# Designing a minibinder for an NADPH-dependent FMN reductase-like domain-containing protein

Target sequence: MNTKMIKILGISASPRKAATDYVVRKALKYAGELGAVEARYFSVHRKELKFCIHCDHCIRKGGCIYNDGMLELYPLLLWADAIIIGTPVYQGTVSGQAKVLMDRCRALVARDVHALSGKVGAAVAIGGDRSGGQEIAIRTIIDFFLINEMIPVGGGSFGANLGASIWSKDKKAEGAAADSVGLESLYKTVKRLVEACRIYRGH

Starting binder: GKLVVFQDEGLVVRVIITEKEAEKIEKEGLKDFKVIDDDEMGNYDNGTYLSLEAAKILLEENKPPSPAVRAFLEKVVKIAER

Here is the predicted structure of the unmutated complex.
């Protein structure tokens, strides 16, 4: 197989620059240790993300009517070979911001139904408990990858399973950084993501 | 591994390096570069992360976004590969 530069987009879907921000940035660092990587980071923090209102403007005109934080994100999504979505666990699943950004990707597929097709996806969830909804949030993100014709990866057994599950233990970035079990799940998940890019994006 | 960080007019560029490569860069005593662990990364907004190999590819393809970023990448690659 030929090695080429892998383009990775890391998305933090937390309204704060805390544990999720740290973990997604850590994932990008792991990716660069594992391959020839160019990575971009996007955070929803302090960005306006309006709900999709099902107006169908994107179908008629090839783009969303809103001029908000998604305008920055759309070209990054198209640029990437692989997308990492990280979310805090809020009320047992993804953040509202995560759901909104996923919903707003309708504008991409309205322009090109295959816009995200063949890209590799990995999910990361950070919670206040060891087992407090992280895998529910991960599965929500995996469903988004599947609907968009992407190739989702998990981290495998043991310790990573469906994706990276991190425990911040109410200590924000410091809590996540101290979660060696969670960070191992992150490393395993990123390793699978880089390997999948070599298989599916390098042929 | 560690990061070598450069800021140019609000653009933050990070090169991902090994511990040994970081030791080489720190030994040079360059004042305009920061070598950090990932714990400090949470203070920066959006930006770019490059593996060392990606930095070399960008240089070969003449793609750095500014002369300052080009000079930064050239120095990092040169020192890391000594």
């Amino acid at each position: 197989m030929n090695t080429k530069m892998i383009k990775i987009l890391g998305i933090s879907a937390s309204p704060r620059k805390a544990a999720t921000d740290y973990v997604v940035r850590k994932a990008l660092k792991y990716a660069g240790e594992l391959g020839a990587v160019e990575a971009r980071y996007f955070s929803v923090h302090r960005k306006e993300l309006k709900f999709c209102i099902h107006c169908d403007h994107c179908i008629r005109k090839g783009g969303c009517i809103y001029n908000d934080g998604m305008l920055e994100l759309y070209p990054l999504l198209l640029w990437a070979d692989a997308i990492i979505i990280g979310t805090p666990v809020y009320q047992g699943t993804v953040s509202g911001q995560a759901k909104v950004l996923m919903d707003r990707c309708r504008a991409l597929v309205a322009r090109d139904v295959h816009a995200l097709s063949g890209k590799v996806g990995a999910a990361v969830a950070i919670g206040g408990d060891r087992s407090g909804g992280q895998e529910i949030a991960i599965r929500t993100i995996i469903d988004f990858f599947l609907i968009n014709e992407m190739i989702p990866v998990g981290g495998g057994s043991f310790g990573a399973n469906l994706g990276a599950s991190i425990w911040s233990k109410d200590k924000k970035a410091e809590g996540a950084a101290a979660d060696s079990v969670g960070l191992e799940s992150l490393y395993k998940t990123v390793k699978r993501l880089v390997e999948a890019c070599r298989i599916y994006r390098g042929h | 591994g560690k990061l070598v960080v450069f800021q140019d007019e609000g653009l933050v560029v990070r090169v991902i390096i090994t511990e040994k490569e970081a030791e080489k860069i720190e030994k040079e005593g360059l004042k305009d570069f920061k070598v950090i662990d990932d714990d400090e990364m949470g203070n920066y907004d959006n930006g770019t992360y490059l593996s060392l190999e990606a930095a070399k590819i960008l240089l070969e393809e003449n793609k750095p976004p500014s002369p300052a970023v080009r000079a930064f990448l050239e120095k990092v690659v040169k020192i890391a590969e000594r």

All structures and binding outcomes here are computed predictions, not laboratory measurements.

## Round 1

What is mutating the binder's arginine 14 to lysine, tyrosine 44 to lysine, alanine 54 to glycine and isoleucine 57 to valine likely to do to binding?

Prediction: Likely diminish it, so the starting binder remains the parent sequence.

Ala54, in the binder's third helix, rests against target Met5 and Val37, which glycine only grazes. Val57 keeps target Met5 and adds Thr3, but neither lysine holds a contact, and the backbone hydrogen bond from Tyr44 to target Arg25 disappears. Glycine may loosen the helix, though its effect is not isolated.

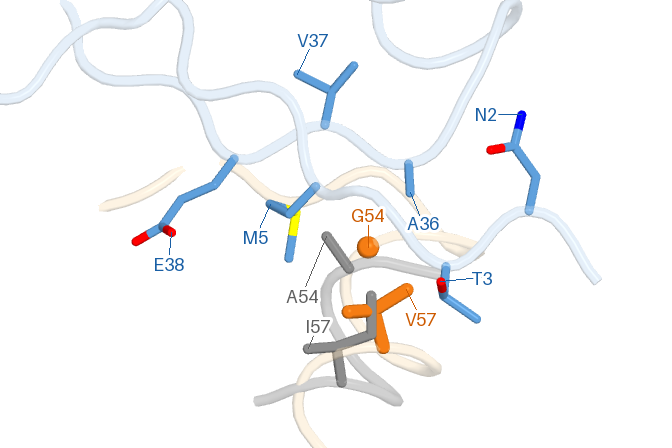
Alanine 54 to glycine and isoleucine 57 to valine near target Met5 and Val37, with old side chains gray, new ones orange and target residues blue. Only one of the repeated predictions is pictured each time, with dashes for its possible hydrogen bonds; the description keeps to bonds found in a majority of the models.

## Round 2

Which label fits aspartate 39 to leucine with tyrosine 49 to phenylalanine: beneficial, detrimental or neutral?

Prediction: Beneficial. Both mutations carry forward.

In the binder's second helix, Asp39 has no lasting partner, whereas leucine meets target Tyr22, Ala173 and Glu174. Nearby, binder Met41 also engages Tyr22. On the fourth strand, Phe49 gives up a hydrogen bond to target Arg25 but still lies against Arg25 and Leu28. The new hydrophobic packing plausibly outweighs that loss, although neither mutation is tested alone.

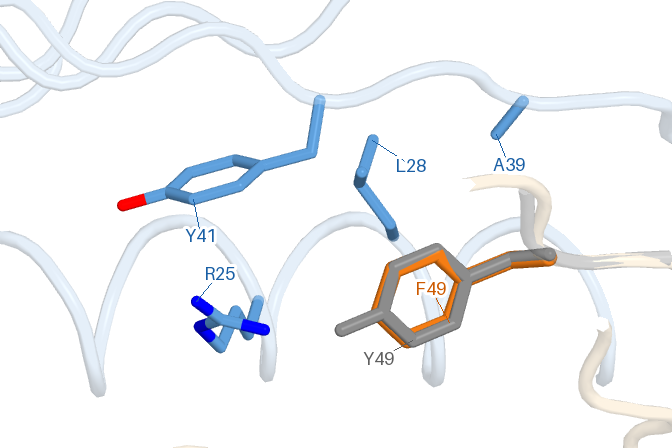
Tyrosine 49 to phenylalanine beside target Arg25, Leu28 and Ala39.

## Round 3

Where does the arginine 14 to phenylalanine variant land relative to the parent sequence?

Prediction: Above it, and Phe14 is kept.

Arg14, on the binder's second strand, puts a positive charge near target Arg25. Phenylalanine only brushes that residue, so relief of repulsion seems a likelier cause than packing. Binder Tyr44 and Asp45 also gain backbone hydrogen bonds to target Lys17 and Arg25, respectively.

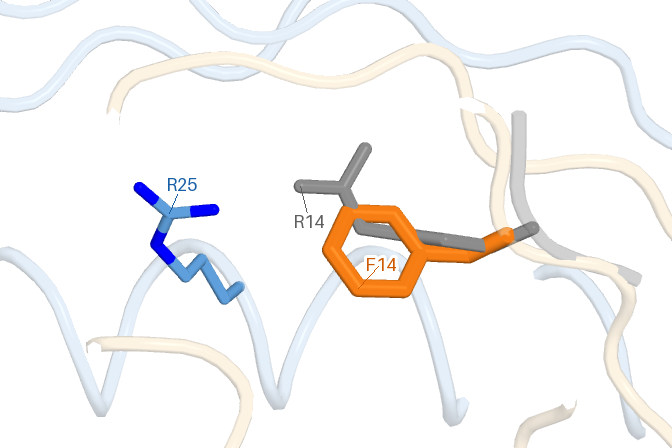
Arginine 14 to phenylalanine near target Arg25.

## Round 4

Hypothetically, would serine 51 to asparagine make binding worse or better?

Prediction: Worse, so serine stays.

Ser51, on the binder's fourth strand, hydrogen-bonds to the target backbone at Gly35 and Val37. Asparagine does too, and adds a bond to Gly32, but loses the backbone-to-backbone pairing with Val37. Its longer side chain may push the strands apart.

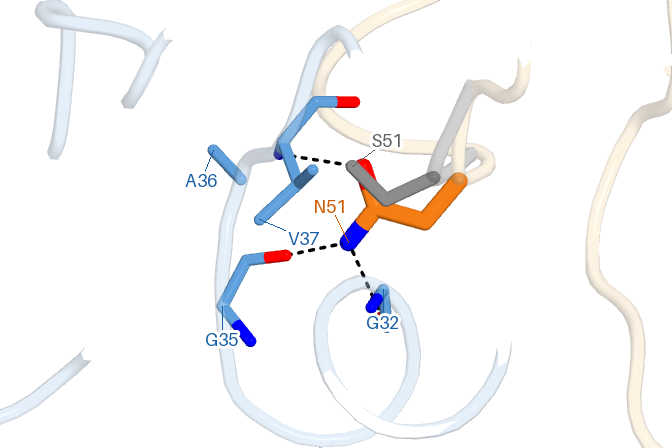
Serine 51 to asparagine beside target Gly32, Gly35 and Val37.

## Round 5

Might glycine 42 to tyrosine, glycine 47 to glutamine, threonine 48 to phenylalanine and isoleucine 57 to glutamate together weaken binding?

Prediction: Yes, poorer binding is expected, and none is kept.

Replacing the binder's glycines costs backbone hydrogen bonds to target Lys17 and Tyr41, and binder Asp38 loses its salt bridge to target Lys29. Gln47 and Phe48 lean on target Tyr41 and Arg40, apparently without compensating. Glu57 still meets target Met5, but brings a charge to a nonpolar partner. Any of these changes could contribute.

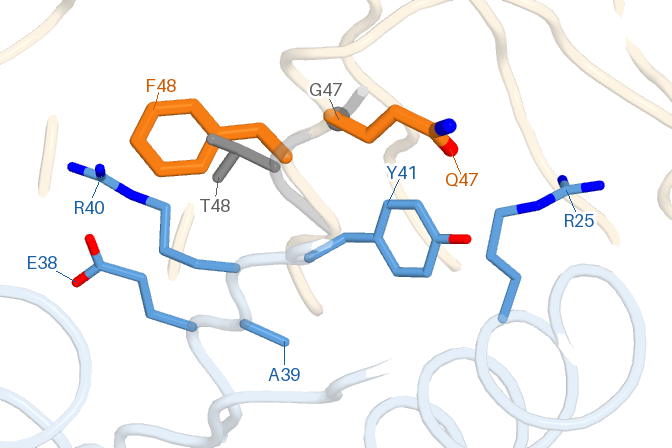
Glycine 47 to glutamine and threonine 48 to phenylalanine near target Arg40 and Tyr41.

## Round 6

Would the threonine 18 to serine variant bind better or worse than the parent sequence?

Prediction: Neither; about the same. Threonine stays.

Neither residue holds a target contact from this binder loop, so the missing methyl group probably matters little.

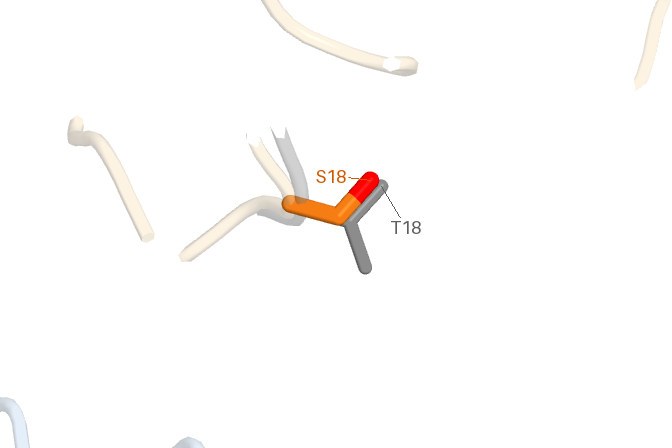
Threonine 18 to serine, with no target residue close enough to draw.

## Round 7

What are isoleucine 16 to valine and glycine 42 to threonine likely to do to binding?

Prediction: Likely nothing, and the parent sequence stands.

On the binder's second strand, Val16 retains target Lys29 and Gly32 and adds Glu33. Thr42 preserves the backbone bond to target Lys17 and reaches Tyr22. Extra contacts need not improve predicted binding.

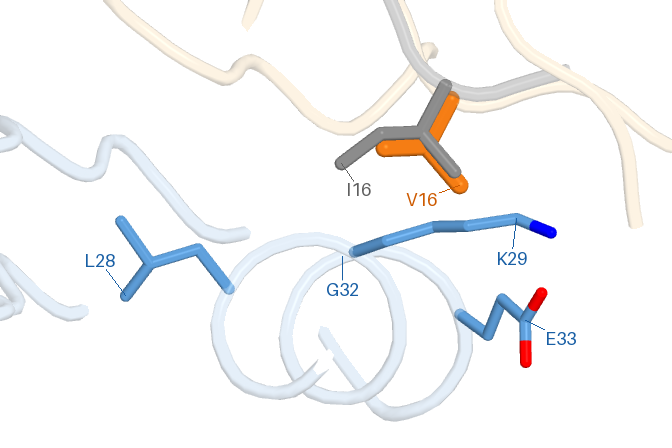
Isoleucine 16 to valine facing target Lys29, Gly32 and Glu33.

## Round 8

Is glycine 47 to tryptophan with alanine 54 to leucine beneficial, detrimental or neutral?

Prediction: Strongly detrimental. Both are dropped.

The variant cannot be placed reliably on the target, so only the old contacts offer clues. Binder Gly47 pairs with the backbone of target Tyr41, and binder Ala54 fits against target Met5 and Val37. Either site may lack room for so much bulk.

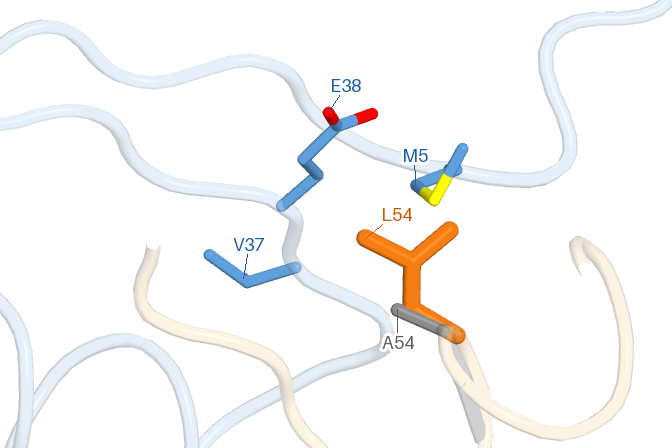
Alanine 54 to leucine, overlaid on the parent's pose near target Met5, Val37 and Glu38.

## Round 9

Where does aspartate 38 to isoleucine with phenylalanine 49 to glutamate land relative to the parent sequence?

Prediction: Far below it, and neither is kept.

No dependable bound arrangement emerges. Isoleucine cannot form the salt bridges that binder Asp38 makes with target Lys26 and Lys29, and glutamate puts a charge where a ring covered target Leu28 and Arg25. Either mismatch could be responsible.

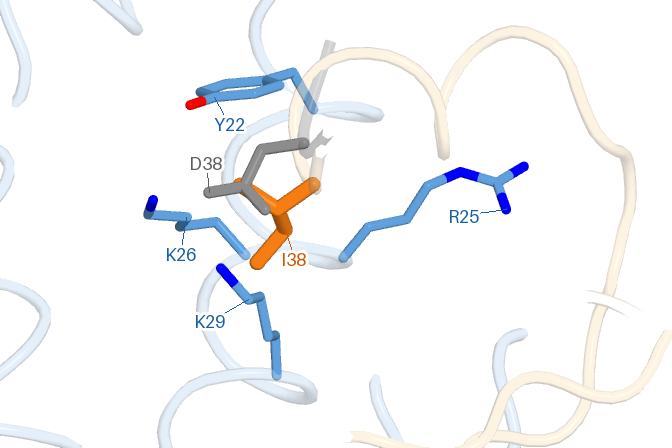
Aspartate 38 to isoleucine, overlaid on the parent's pose near target Tyr22, Lys26 and Lys29.

## Round 10

Would glycine 42 to threonine with asparagine 43 to aspartate, hypothetically, make binding worse or better?

Prediction: Neither better nor worse. The parent sequence is unchanged.

In the binder's second helix, Thr42 again keeps its bond to target Lys17 and adds Tyr22. Asp43, like asparagine, only skims Lys17, so its charge seems to go unused.

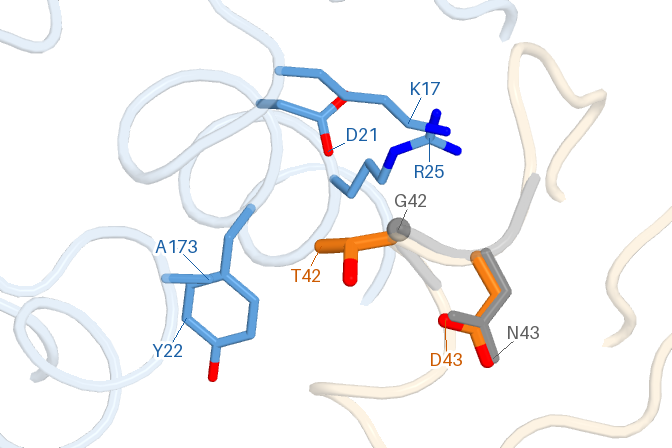
Glycine 42 to threonine and asparagine 43 to aspartate near target Lys17 and Tyr22.

## Round 11

Might phenylalanine 14 to isoleucine with leucine 50 to proline be expected to weaken binding?

Prediction: Yes, much poorer binding is expected. Both are discarded.

Binder Leu50 lies against target Glu38, which proline hardly reaches. Binder Ile14 holds no contact, and Phe49 slips off target Arg25. Proline restricts the backbone and lacks an amide hydrogen, so it may distort the fourth strand, though the isoleucine could share the blame.

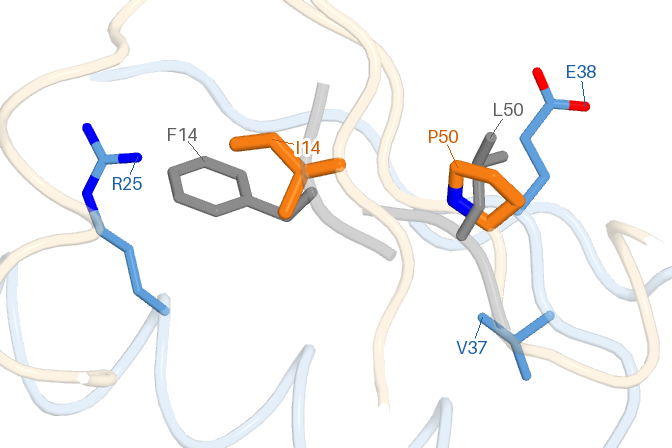
Leucine 50 to proline and phenylalanine 14 to isoleucine near target Arg25, Val37 and Glu38.

## Round 12

Would the isoleucine 16 to tryptophan variant bind better or worse than the parent sequence?

Prediction: Far worse, so tryptophan is rejected.

The large ring adds contacts with target Leu28 and Val37, but binder Gly1 and Gly47 lose backbone hydrogen bonds to target Lys29 and Tyr41. It may act as a wedge against the target helix, disturbing the wider interface.

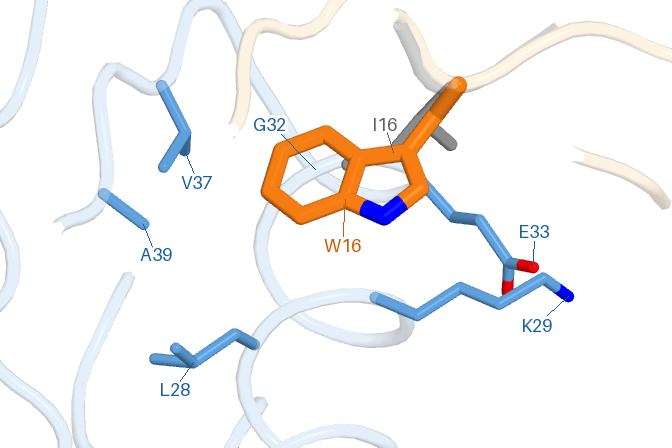
Isoleucine 16 to tryptophan among target Leu28, Lys29, Gly32 and Val37.

## Round 13

What are glutamate 9 to lysine, isoleucine 16 to valine, isoleucine 17 to valine and asparagine 46 to glycine likely to do to binding?

Prediction: Likely enhance it. All four enter the parent sequence.

Binder Val16 again reaches target Glu33, and binder Gly1 regains a backbone bond to that residue. In the loop, Gly46 keeps asparagine's backbone bond to target Arg25, while binder positions 9 and 17 make no lasting contact. Since Val16 also appears in the neutral round 7, the contacts do not clearly explain the gain.

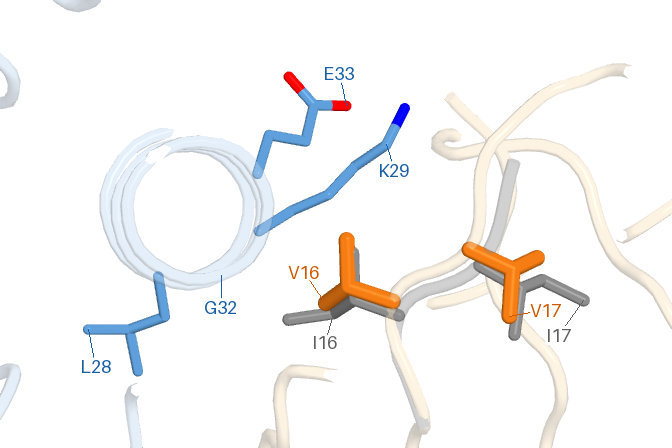
Isoleucines 16 and 17 to valine, with target Lys29, Gly32 and Glu33.

## Round 14

Which label suits leucine 3 to valine, phenylalanine 14 to methionine, leucine 39 to isoleucine and glutamate 53 to aspartate: beneficial, detrimental or neutral?

Prediction: Detrimental. None carries forward.

Binder Ile39 loses leucine's contacts with target Glu174 and Ala177, and binder Met41 lets go of target Tyr22. Met14 loses the light touch on target Arg25, while Val3 and Asp53 keep their partners. Leucine's shape may fit this patch better, though the mutations are not separated.

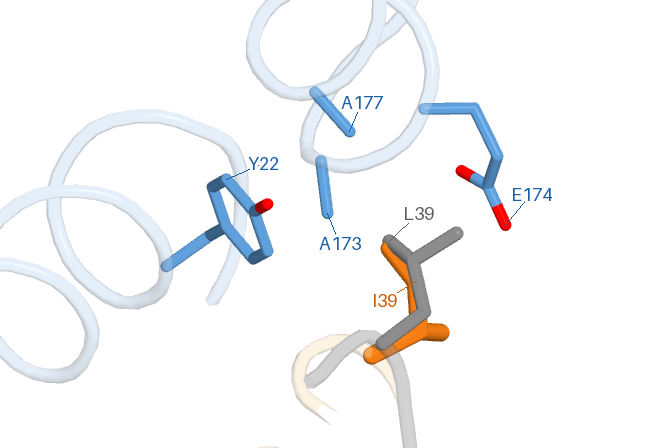
Leucine 39 to isoleucine beside target Tyr22, Ala173, Glu174 and Ala177.

## Round 15

Where do leucine 3 to lysine, phenylalanine 14 to alanine, threonine 48 to aspartate and glutamate 53 to lysine place the binder relative to the parent sequence?

Prediction: Far below it, and all are dropped.

Binder Asp48 gains a salt bridge with target Arg40, and Lys53 still meets target Ala36. However, Lys3 leaves target Lys29 and approaches the like-charged Arg25, Ala14 holds no contact, and Val16 loses target Gly32 and Glu33. Repulsion and lost packing plausibly outweigh the new bridge.

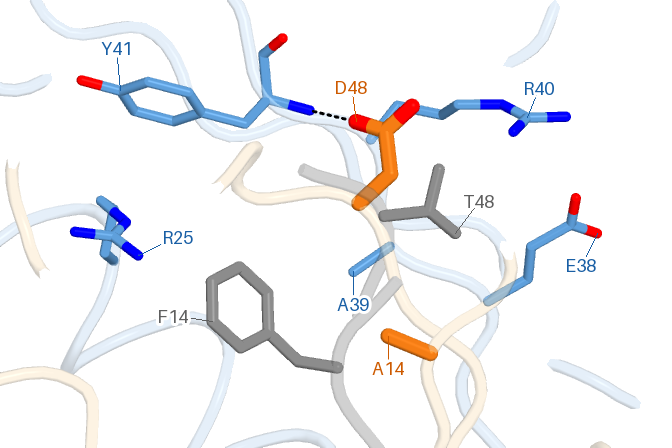
Threonine 48 to aspartate and phenylalanine 14 to alanine, with target Arg25, Arg40 and Tyr41.

## What this target wants

The best design combines the mutations of rounds 2, 3 and 13 and is predicted to bind far better than the start.

Final binder: GKLVVFQDKGLVVFVVVTEKEAEKIEKEGLKDFKVIDDLEMGNYDGGTFLSLEAAKILLEENKPPSPAVRAFLEKVVKIAER

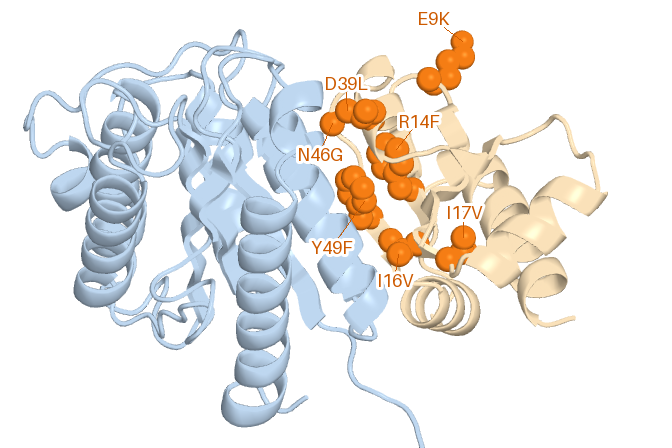
The final complex, with the target pale blue, the binder pale orange and side chains that differ from the start as orange spheres.

The predictions favor a binder that pairs its backbone with the target strand from Val37 to Tyr41. The binder does this through a flexible Gly47, an aromatic Phe49 and a small, polar Ser51. Beside them, a compact Ala54 and a nonpolar Ile57 cover target Met5.

Along the target helix, they favor an acidic binder residue 38 facing target Lys26 and Lys29, leucine at 39 against target Tyr22, valine or isoleucine at 16 over target Gly32, and an uncharged phenylalanine at 14.

They disfavor tryptophan at binder position 16, asparagine at 51 and positive charge near target Arg25. Combined mutations also warn, less certainly, against bulk at binder positions 47 or 54, charge at 49 and proline at 50.